# Editing an antibody against CutA

The starting design is an antibody Fv aimed at the divalent-cation tolerance protein CutA from Rhabditida.

Target: MSILRVVYITVPNENVANTLARSFVEKKLAACVNIVSNVKSVYEWEGKLSEDNELLLIVKTQQSHLESLQEELKQNHPYEVPEFVALPIDYASEPYGKWMLEQTKNK

Starting design: VH: EVQLVESGGGVVQPGGSLRLSCVASGFTVSSANMNWVRQAPGKGLEWVAFVRVVGGDKYYAESVRGRFTISRDDSKNTVFLQMDSLRPEDTAIYYCAKQPFNGPRQASGLYFEHWGQGTLVTVSS VL: QSALTQPASVSGSPGQSITISCTGTTSDVISLDYASWYQQHPGKAPKAIIFDASKRPSGISNRFSGSKFGNTASLTISGLQAEDEADYYCAAMGRNRRQLFGGGTKVTVL

Predicted starting complex, target first:
């Protein structure tokens, strides 16, 4: 499969979203970060059903950067255990895939 | 009732070492982000170090990195600050402070909800 | 230079409202949505009075309120009283899990 990856990260508010997205792109840990507003998160904690309003970061990157990206997230995300779920990109158009690799080169 | 009691302060010469202790009651130290915050005479608050609930990771202010070590002993419900290579600018009251842990998806390590009364460290020749 | 900037002092008369600002730099501060404020009387340990920018811990008077706008967090003390004379510090999460304090503001009640 390709070395391209998409990573899902949830954040509690717009300021955290902007801070992390800018950091990932500036450090060349990601080619692009989409910030999706109005995400309702539903989960159970300590026996109680919880619902939160969050934002979703869709991070376009490559496999070799996952560990560094996760470390940047851990150091700068306000949650104790931030969501970090990486999926392989099975196919990307050639121009877009090349652009992703170029933007994450020589971090 | 949450209580934090610091001890181990004293007078030491530059280059010396001290070990501060913070004994907690009313909660388990492993269930909270535990911090040291200092205040030099007549000056403001300066964060020094903390140990994180998740993973036990340790973080330090740049001014103390490589010289100070934070640790905890869960069996004694105690947090320590080992201070080596002490300098005159380390002279301060050292406070132990508790940040809450409200769950993995919460920003629980962002404010100091409980403070001890502090222990004085004086570094002078 | 502090990553969180506060005025050195603020004064007011009994019964008035005062506001203390705390301005962060975008290069050092993750978010002021989690800003906190601490009151410290002379010779005493600090006490948390505001967290998450605007929330009060249990037992803190509603005369204390917090807000934020852009890169500035604000603490407002309404109905100023003599016991409010103290030093006040803002704090926020910095990059790399560092905890940041402002330089402190001395409040004087005239």
């Amino acid at each position: 499969m390709s070395i391209l990856r998409v990573v899902y990260i949830t954040v509690p508010n717009e300021n955290v979203a902007n801070t992390l997205a800018r950091s990932f792109v500036e450090k060349k840990l990601a080619a692009c970060v989409n910030i999706v507003s109005n995400v309702k998160s539903v989960y159970e904690w300590e026996g109680k059903l919880s619902e939160d309003n969050e934002l979703l970061l869709i991070v376009k990157t490559q496999q070799s950067h996952l560990e560094s990206l996760q470390e940047e997230l851990k150091q700068n995300h306000p949650y104790e255990v931030p969501e970090f779920v990486a999926l392989p990109i099975d196919y990307a158009s050639e121009p877009y895939g090349k652009w992703m690799l170029e933007q994450t080169k020589n971090k | 009732e949450v209580q934090l009691v610091e001890s181990g302060g004293g007078v030491v010469q530059p280059g010396g070492s001290l070990r501060l202790s913070c004994v907690a009651s009313g909660f388990t130290v492993s269930s909270a982000n535990m911090n040291w915050v200092r205040q030099a005479p007549g000056k403001g608050l300066e964060w020094v170090a903390f140990v994180r609930v998740v993973g036990g990771d340790k973080y330090y202010a740049e001014s103390v990195r490589g010289r100070f070590t934070i640790s905890r002993d869960d069996s004694k419900n105690t947090v320590f600050l080992q201070m080596d290579s002490l300098r005159p600018e380390d002279t301060a009251i050292y406070y132990c402070a508790k940040q809450p842990f409200n769950g993995p998806r919460q920003a629980s390590g962002l404010y100091f909800e409980h403070w001890g009364q502090g222990t004085l460290v004086t570094v002078s020749s | 230079q502090s990553a969180l900037t506060q005025p050195a002092s603020v004064s007011g008369s009994p019964g008035q409202s005062i506001t203390i600002s705390c301005t962060g730099t975008t290069s050092d501060v993750i978010s002021l949505d989690y800003a906190s404020w601490y009151q410290q009387h002379p010779g005493k340990a600090p006490k948390a009075i505001i967290f998450d920018a605007s929330k009060r811990p249990s037992g803190i008077s509603n005369r204390f309120s917090g807000s934020k706008f852009g890169n500035t967090a604000s603490l407002t003390i309404s109905g100023l009283q003599a016991e409010d004379e103290a030093d006040y510090y803002c704090a926020a999460m910095g990059r790399n899990r560092r905890q940041l304090f402002g330089g402190g503001t001395k409040v004087t009640v005239l």

Residues marked HC (heavy chain) or LC (light chain) are the binder's, numbered sequentially along each chain. Unmarked residues are the target's.

The Fv sits over the target loop from His77 to Val81. CDR-H3 reaches across to Tyr43 and Trp45, CDR-H2 meets Lys74 and Glu80, and the light chain lies against Asn13, Gln75, Asn76 and Pro78. All structures here are modeled, and all binding outcomes are predictions rather than measurements.

## HC Gly103Met and LC Ile30Val

Q: HC Gly103 in CDR-H3 grazes Trp45 and Glu80, while LC Ile30 in CDR-L1 rests on Asn76. What happens when one grows and the other shrinks?

A: Predicted affinity holds about level, so the starting design remains the current lead. Methionine packs against Trp45, but valine only brushes Asn76, and HC Asn102 loses its backbone hydrogen bond to Trp45. Gains and losses may cancel.

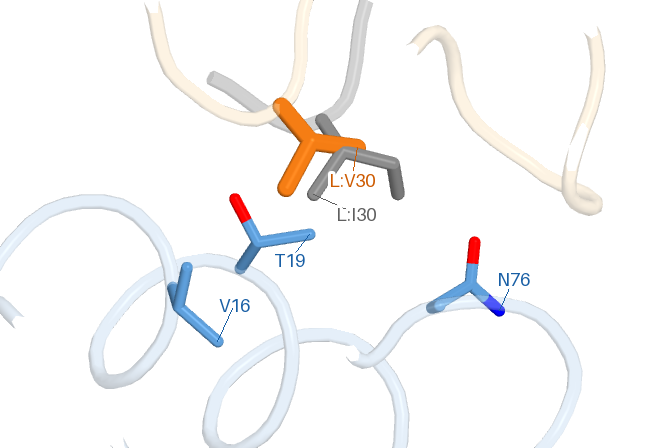
LC Ile30Val near Val16, Thr19 and Asn76, with the old side chain gray, the new one orange and target residues blue. Only one of the repeated predictions is pictured each time, with dashes for its possible hydrogen bonds; only those that persist from model to model count as bonds in the text.

## HC Asn33Ser and HC Gly103Leu

Q: HC Asn33 in CDR-H1 hydrogen-bonds to Glu80. How does serine fare there, with leucine replacing the lightly touching HC Gly103?

A: The prediction is about unchanged, and neither edit is kept. The shorter serine loses Glu80. Leucine leans on Trp45, again with the HC Asn102 bond lost, so bulk here may merely swap one contact for another.

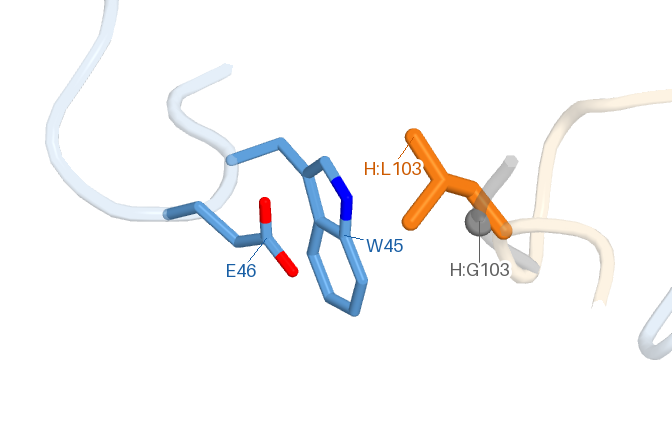
HC Gly103Leu beside Trp45 and Glu46.

## HC Arg52Lys and HC Gly109Asp

Q: HC Arg52 in CDR-H2 packs against Lys74 and holds Glu80 by a salt bridge and a bond to its backbone. HC Gly109 in CDR-H3 has no steady contact. What do lysine and aspartate do?

A: This mutant roughly ties in the prediction, and the current lead stays. Lysine loses the salt bridge but keeps a positive charge and the backbone bond, which may suffice. Aspartate finds no partner.

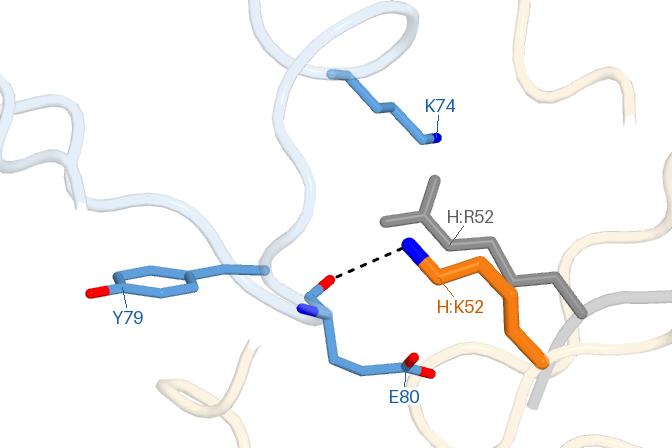
HC Arg52Lys with Lys74, Tyr79 and Glu80.

## HC Phe101Ile, LC Met93Phe and LC Asn96Arg

Q: HC Phe101 in CDR-H3 lies against Glu80. In CDR-L3, LC Met93 covers Asn76, His77 and Pro78, and the LC Asn96 backbone bonds to Gln75 and Asn76. How do these edits play out?

A: Predicted affinity increases, and this mutant becomes the current lead. Phenylalanine covers the same patch with a flat, rigid ring. Arginine keeps the backbone bonds and adds a hydrogen bond to Gln75, despite nearing the like-charged Lys27. Isoleucine makes no steady contact here. The light-chain edits seem the likelier cause, but neither is tested alone.

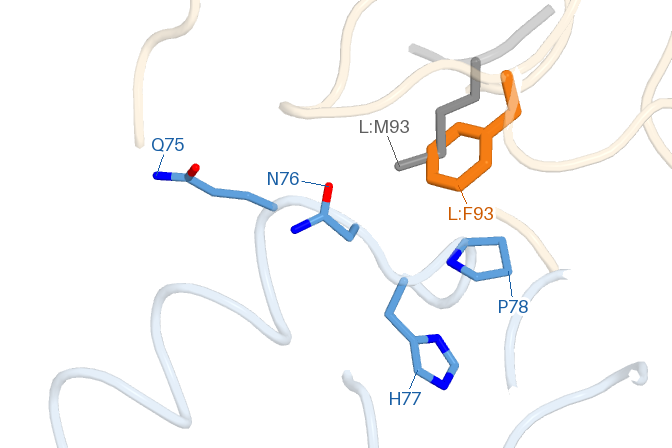
LC Met93Phe against Gln75, Asn76, His77 and Pro78.

## HC Arg105Tyr and HC Ser108Leu

Q: In CDR-H3, HC Arg105 rests on Tyr43 and forms salt bridges with Glu54 and Glu83, while HC Ser108 hydrogen-bonds to Glu80. What follows from two uncharged, more hydrophobic replacements?

A: The mutant is a poorer predicted binder and is dropped. Tyrosine still meets Tyr43, and leucine packs against Tyr79 and Glu80 and gains a backbone bond to Pro78. That probably cannot repay the polar contacts lost at three glutamates.

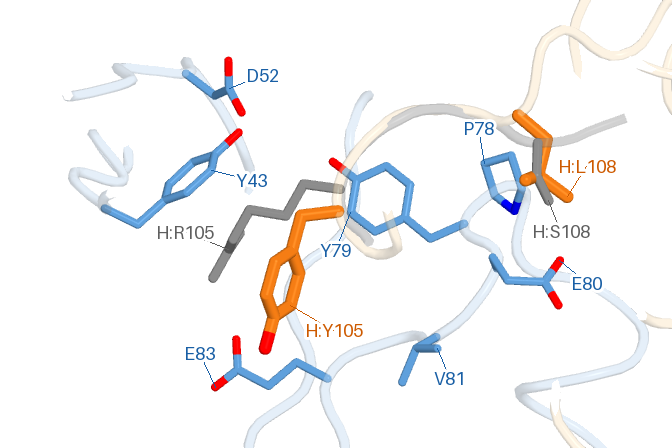
HC Arg105Tyr and HC Ser108Leu amid Tyr43, Pro78, Tyr79, Glu80 and Glu83.

## HC Gly55Glu and LC Tyr34Phe

Q: HC Gly55 in CDR-H2 has no steady contact, and LC Tyr34 in CDR-L1 sits on Pro78. What comes of adding an acid and removing a hydroxyl?

A: The pair comes out ahead in the prediction and joins the current lead. Glutamate forms a salt bridge with Lys74, and phenylalanine touches both Pro12 and Pro78. Charge pairing and a nonpolar ring against prolines could each contribute.

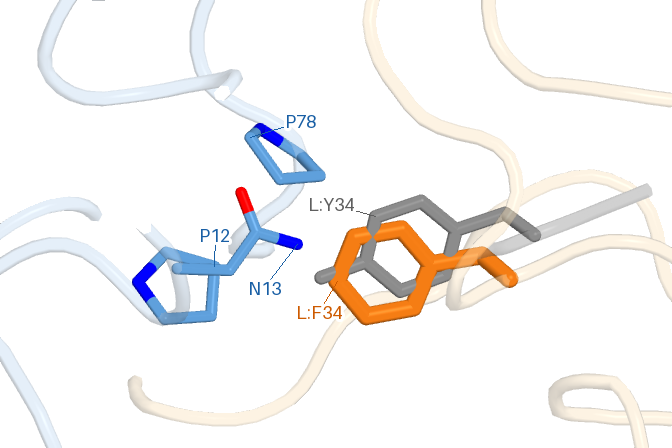
LC Tyr34Phe near Pro12, Asn13 and Pro78.

## HC Gln106Thr and LC Arg98Ala

Q: HC Gln106 in CDR-H3 makes a backbone-to-backbone bond with Glu80, while LC Arg98 in CDR-L3 has no steady contact. What if both get shorter?

A: The change is expected to help, and both edits carry forward. Threonine only skims Pro78, Tyr79 and Glu80, and alanine has no steady partner, so contacts do not explain the gain.

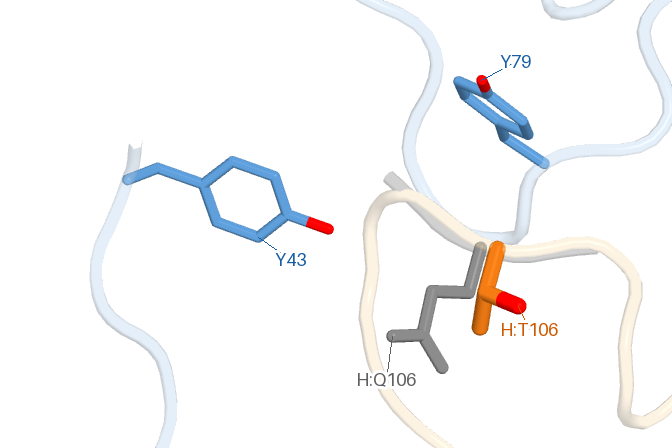
HC Gln106Thr near Tyr43 and Tyr79.

## HC Glu55His and LC Arg97Tyr

Q: HC Glu55 pairs with Lys74. LC Arg97 in CDR-L3 hydrogen-bonds to the backbone of Lys74, His77 and Tyr79, and packs and pairs backbones with Gln75. How do rings fare at these positions?

A: Predicted affinity decreases sharply, and the current lead stands. Histidine loses the salt bridge, and tyrosine keeps only the Gln75 contacts. Arginine can donate hydrogen bonds to several backbone carbonyls at once, which a single hydroxyl probably cannot replace.

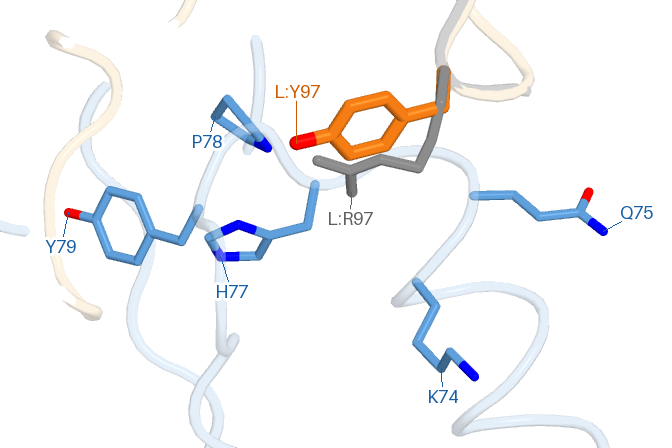
LC Arg97Tyr with Lys74, Gln75, His77 and Tyr79.

## HC Arg52Leu and LC Arg95Pro

Q: HC Arg52 grips Glu80, whereas LC Arg95 in CDR-L3 just brushes Thr19, Gln75 and Asn76. What is the effect of leucine and proline?

A: This mutant falls far behind in the prediction and is discarded. Leucine can neither pair with Glu80 nor bond to its backbone, and the bridge from HC Glu55 to Lys74 also disappears. Proline makes little contact but might distort CDR-L3.

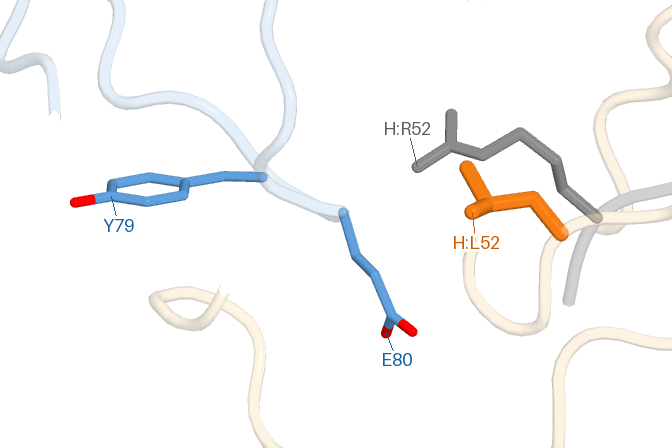
HC Arg52Leu beside Tyr79 and Glu80.

## HC Arg105Asp, LC Ile30Tyr and LC Phe34Leu

Q: HC Arg105 bridges Glu54 and Glu83 and packs against Tyr43 and Tyr79. LC Ile30 now touches Val16, Thr19 and Asn76, and LC Phe34 meets Pro12 and Pro78. What happens when all three change?

A: The trio is expected to hurt badly and is not kept. The modeled placement is too uncertain to read contacts from. Repulsion between aspartate and the glutamates is plausible, though the light-chain edits may matter too.

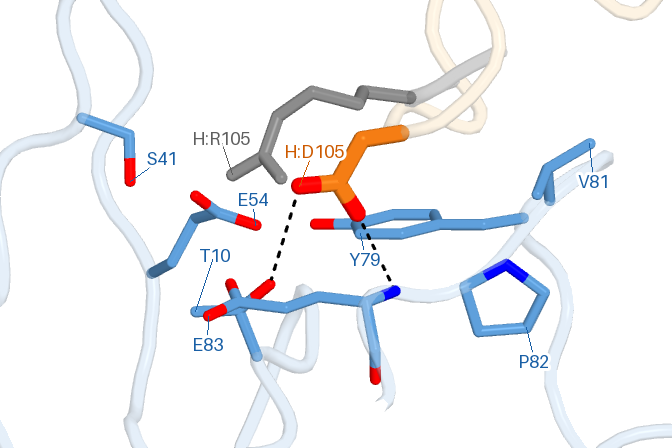
HC Arg105Asp near Glu54, Tyr79 and Glu83.

## HC Asp57Glu and HC Thr106Gln

Q: HC Asp57 in CDR-H2 forms a salt bridge with Lys74, and HC Thr106 skims Pro78 through Glu80. What does lengthening both do?

A: The mutant comes out behind in the prediction, leaving the current lead in place. Glutamate keeps the bridge and glutamine regains its backbone bond to Glu80, so contacts offer no explanation. Alongside the earlier HC Gln106Thr mutant, this hints that threonine suits the loop better.

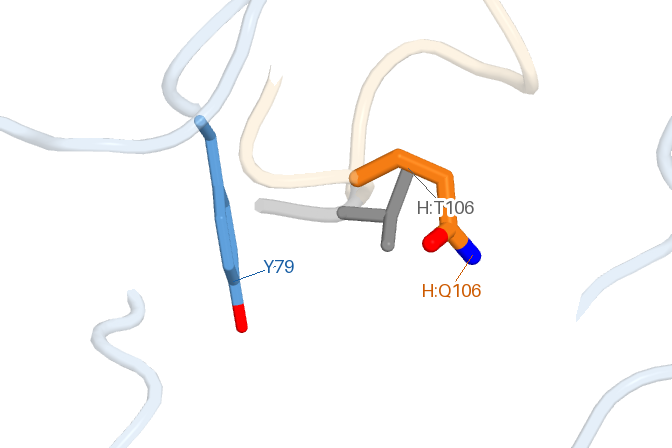
HC Thr106Gln next to Tyr79.

## HC Arg52His and HC Thr106Ile

Q: HC Arg52 holds both the side chain and backbone of Glu80, while HC Thr106 touches the target lightly. How do histidine and isoleucine compare?

A: They give a much poorer predicted binder and are set aside. Histidine hydrogen-bonds to Glu80 but loses the salt bridge and backbone bond, and isoleucine grazes Tyr43 and Tyr79. Given the lysine and leucine mutants, HC position 52 seems to prefer a long, positive side chain.

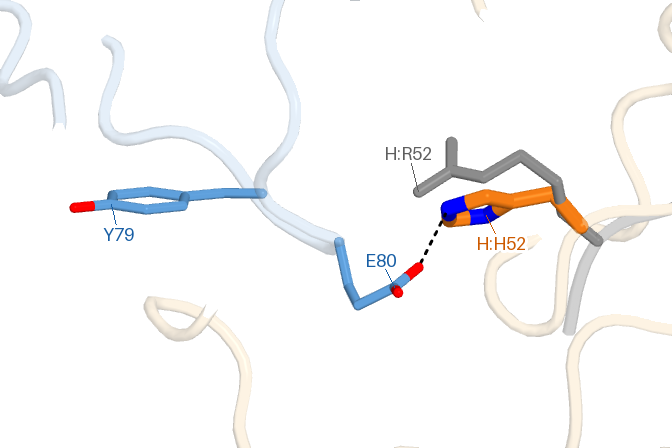
HC Arg52His beside Tyr79 and Glu80.

## HC Pro104Met and LC Arg97Leu

Q: HC Pro104 in CDR-H3 packs against Trp45 and Val81 and pairs backbones with Glu80 and Val81. LC Arg97 bonds to the target backbone at Lys74, Gln75, His77 and Tyr79. What do methionine and leucine bring?

A: Predicted affinity decreases steeply, so the current lead is unchanged. Methionine preserves proline's contacts, though it may loosen the loop. Leucine lies against Gln75 and Asn76 with no hydrogen bonds. As with tyrosine, losing arginine's network is a likely cost.

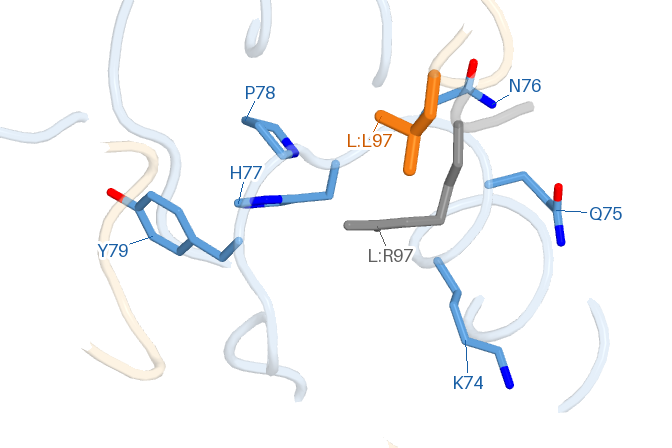
LC Arg97Leu along the stretch from Lys74 to Tyr79.

## HC Glu55Gly, HC Ile101Phe and LC Arg96Asn

Q: HC Glu55 pairs with Lys74, HC Ile101 now rests on Glu80, and LC Arg96 bonds to Gln75 and Asn76. What if all three return to their starting residues?

A: The reversal is expected to hurt and is not adopted. Phenylalanine still meets Glu80, but glycine gives up the salt bridge and asparagine keeps only its backbone bonds. LC Arg97 also loses bonds to Lys74 and Tyr79. These polar losses probably account for the decline.

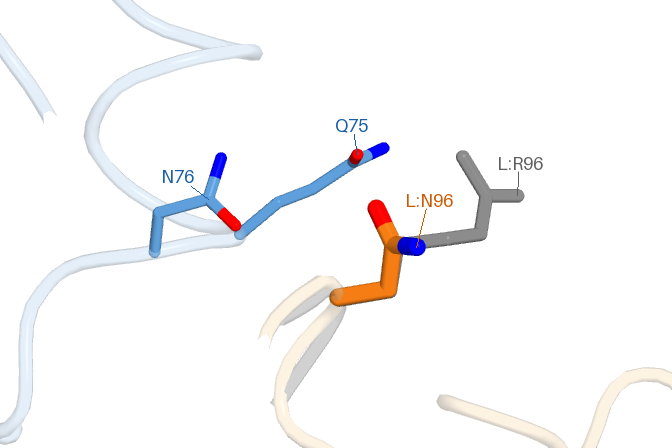
LC Arg96Asn with Gln75 and Asn76.

## The final design

The best design carries HC Gly55Glu, HC Phe101Ile, HC Gln106Thr, LC Tyr34Phe, LC Met93Phe, LC Asn96Arg and LC Arg98Ala. It is a far better predicted binder than the start, with a confidently modeled interface.

Final design: VH: EVQLVESGGGVVQPGGSLRLSCVASGFTVSSANMNWVRQAPGKGLEWVAFVRVVEGDKYYAESVRGRFTISRDDSKNTVFLQMDSLRPEDTAIYYCAKQPINGPRTASGLYFEHWGQGTLVTVSS VL: QSALTQPASVSGSPGQSITISCTGTTSDVISLDFASWYQQHPGKAPKAIIFDASKRPSGISNRFSGSKFGNTASLTISGLQAEDEADYYCAAFGRRRAQLFGGGTKVTVL

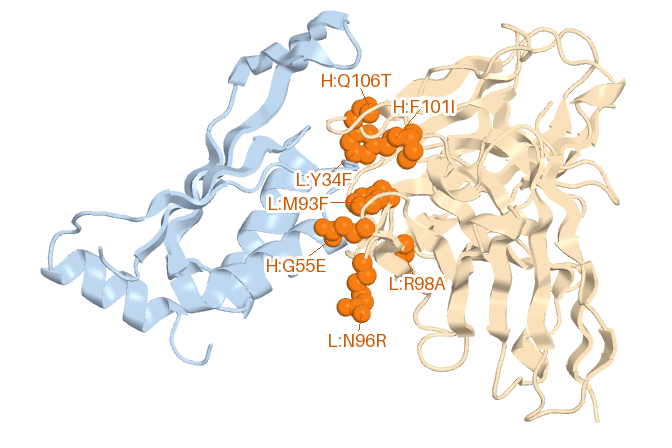
The whole final complex, with the target pale blue, the binder pale orange and side chains that differ from the start as orange spheres.

## What CutA wants from a binder

Every mutant combines edits, so single-position lessons are inferences. The predictions favor matched charges: a long positive side chain at HC 52 for Glu80, HC Arg105 for Glu54 and Glu83, and acids at HC 55 and 57 for Lys74. They also favor arginines at LC 96 and 97, bonding to Gln75 and the surrounding backbone.

Around Pro78, the preferred design places phenylalanines at LC 34 and 93. It keeps HC Pro104 against Trp45 and Val81, and has threonine at HC 106.

Extra bulk at HC 103 brings no predicted gain. Above all, the predictions argue against trading away the positive charge at HC 52, HC 105 or LC 97, even when the replacement still packs against the target.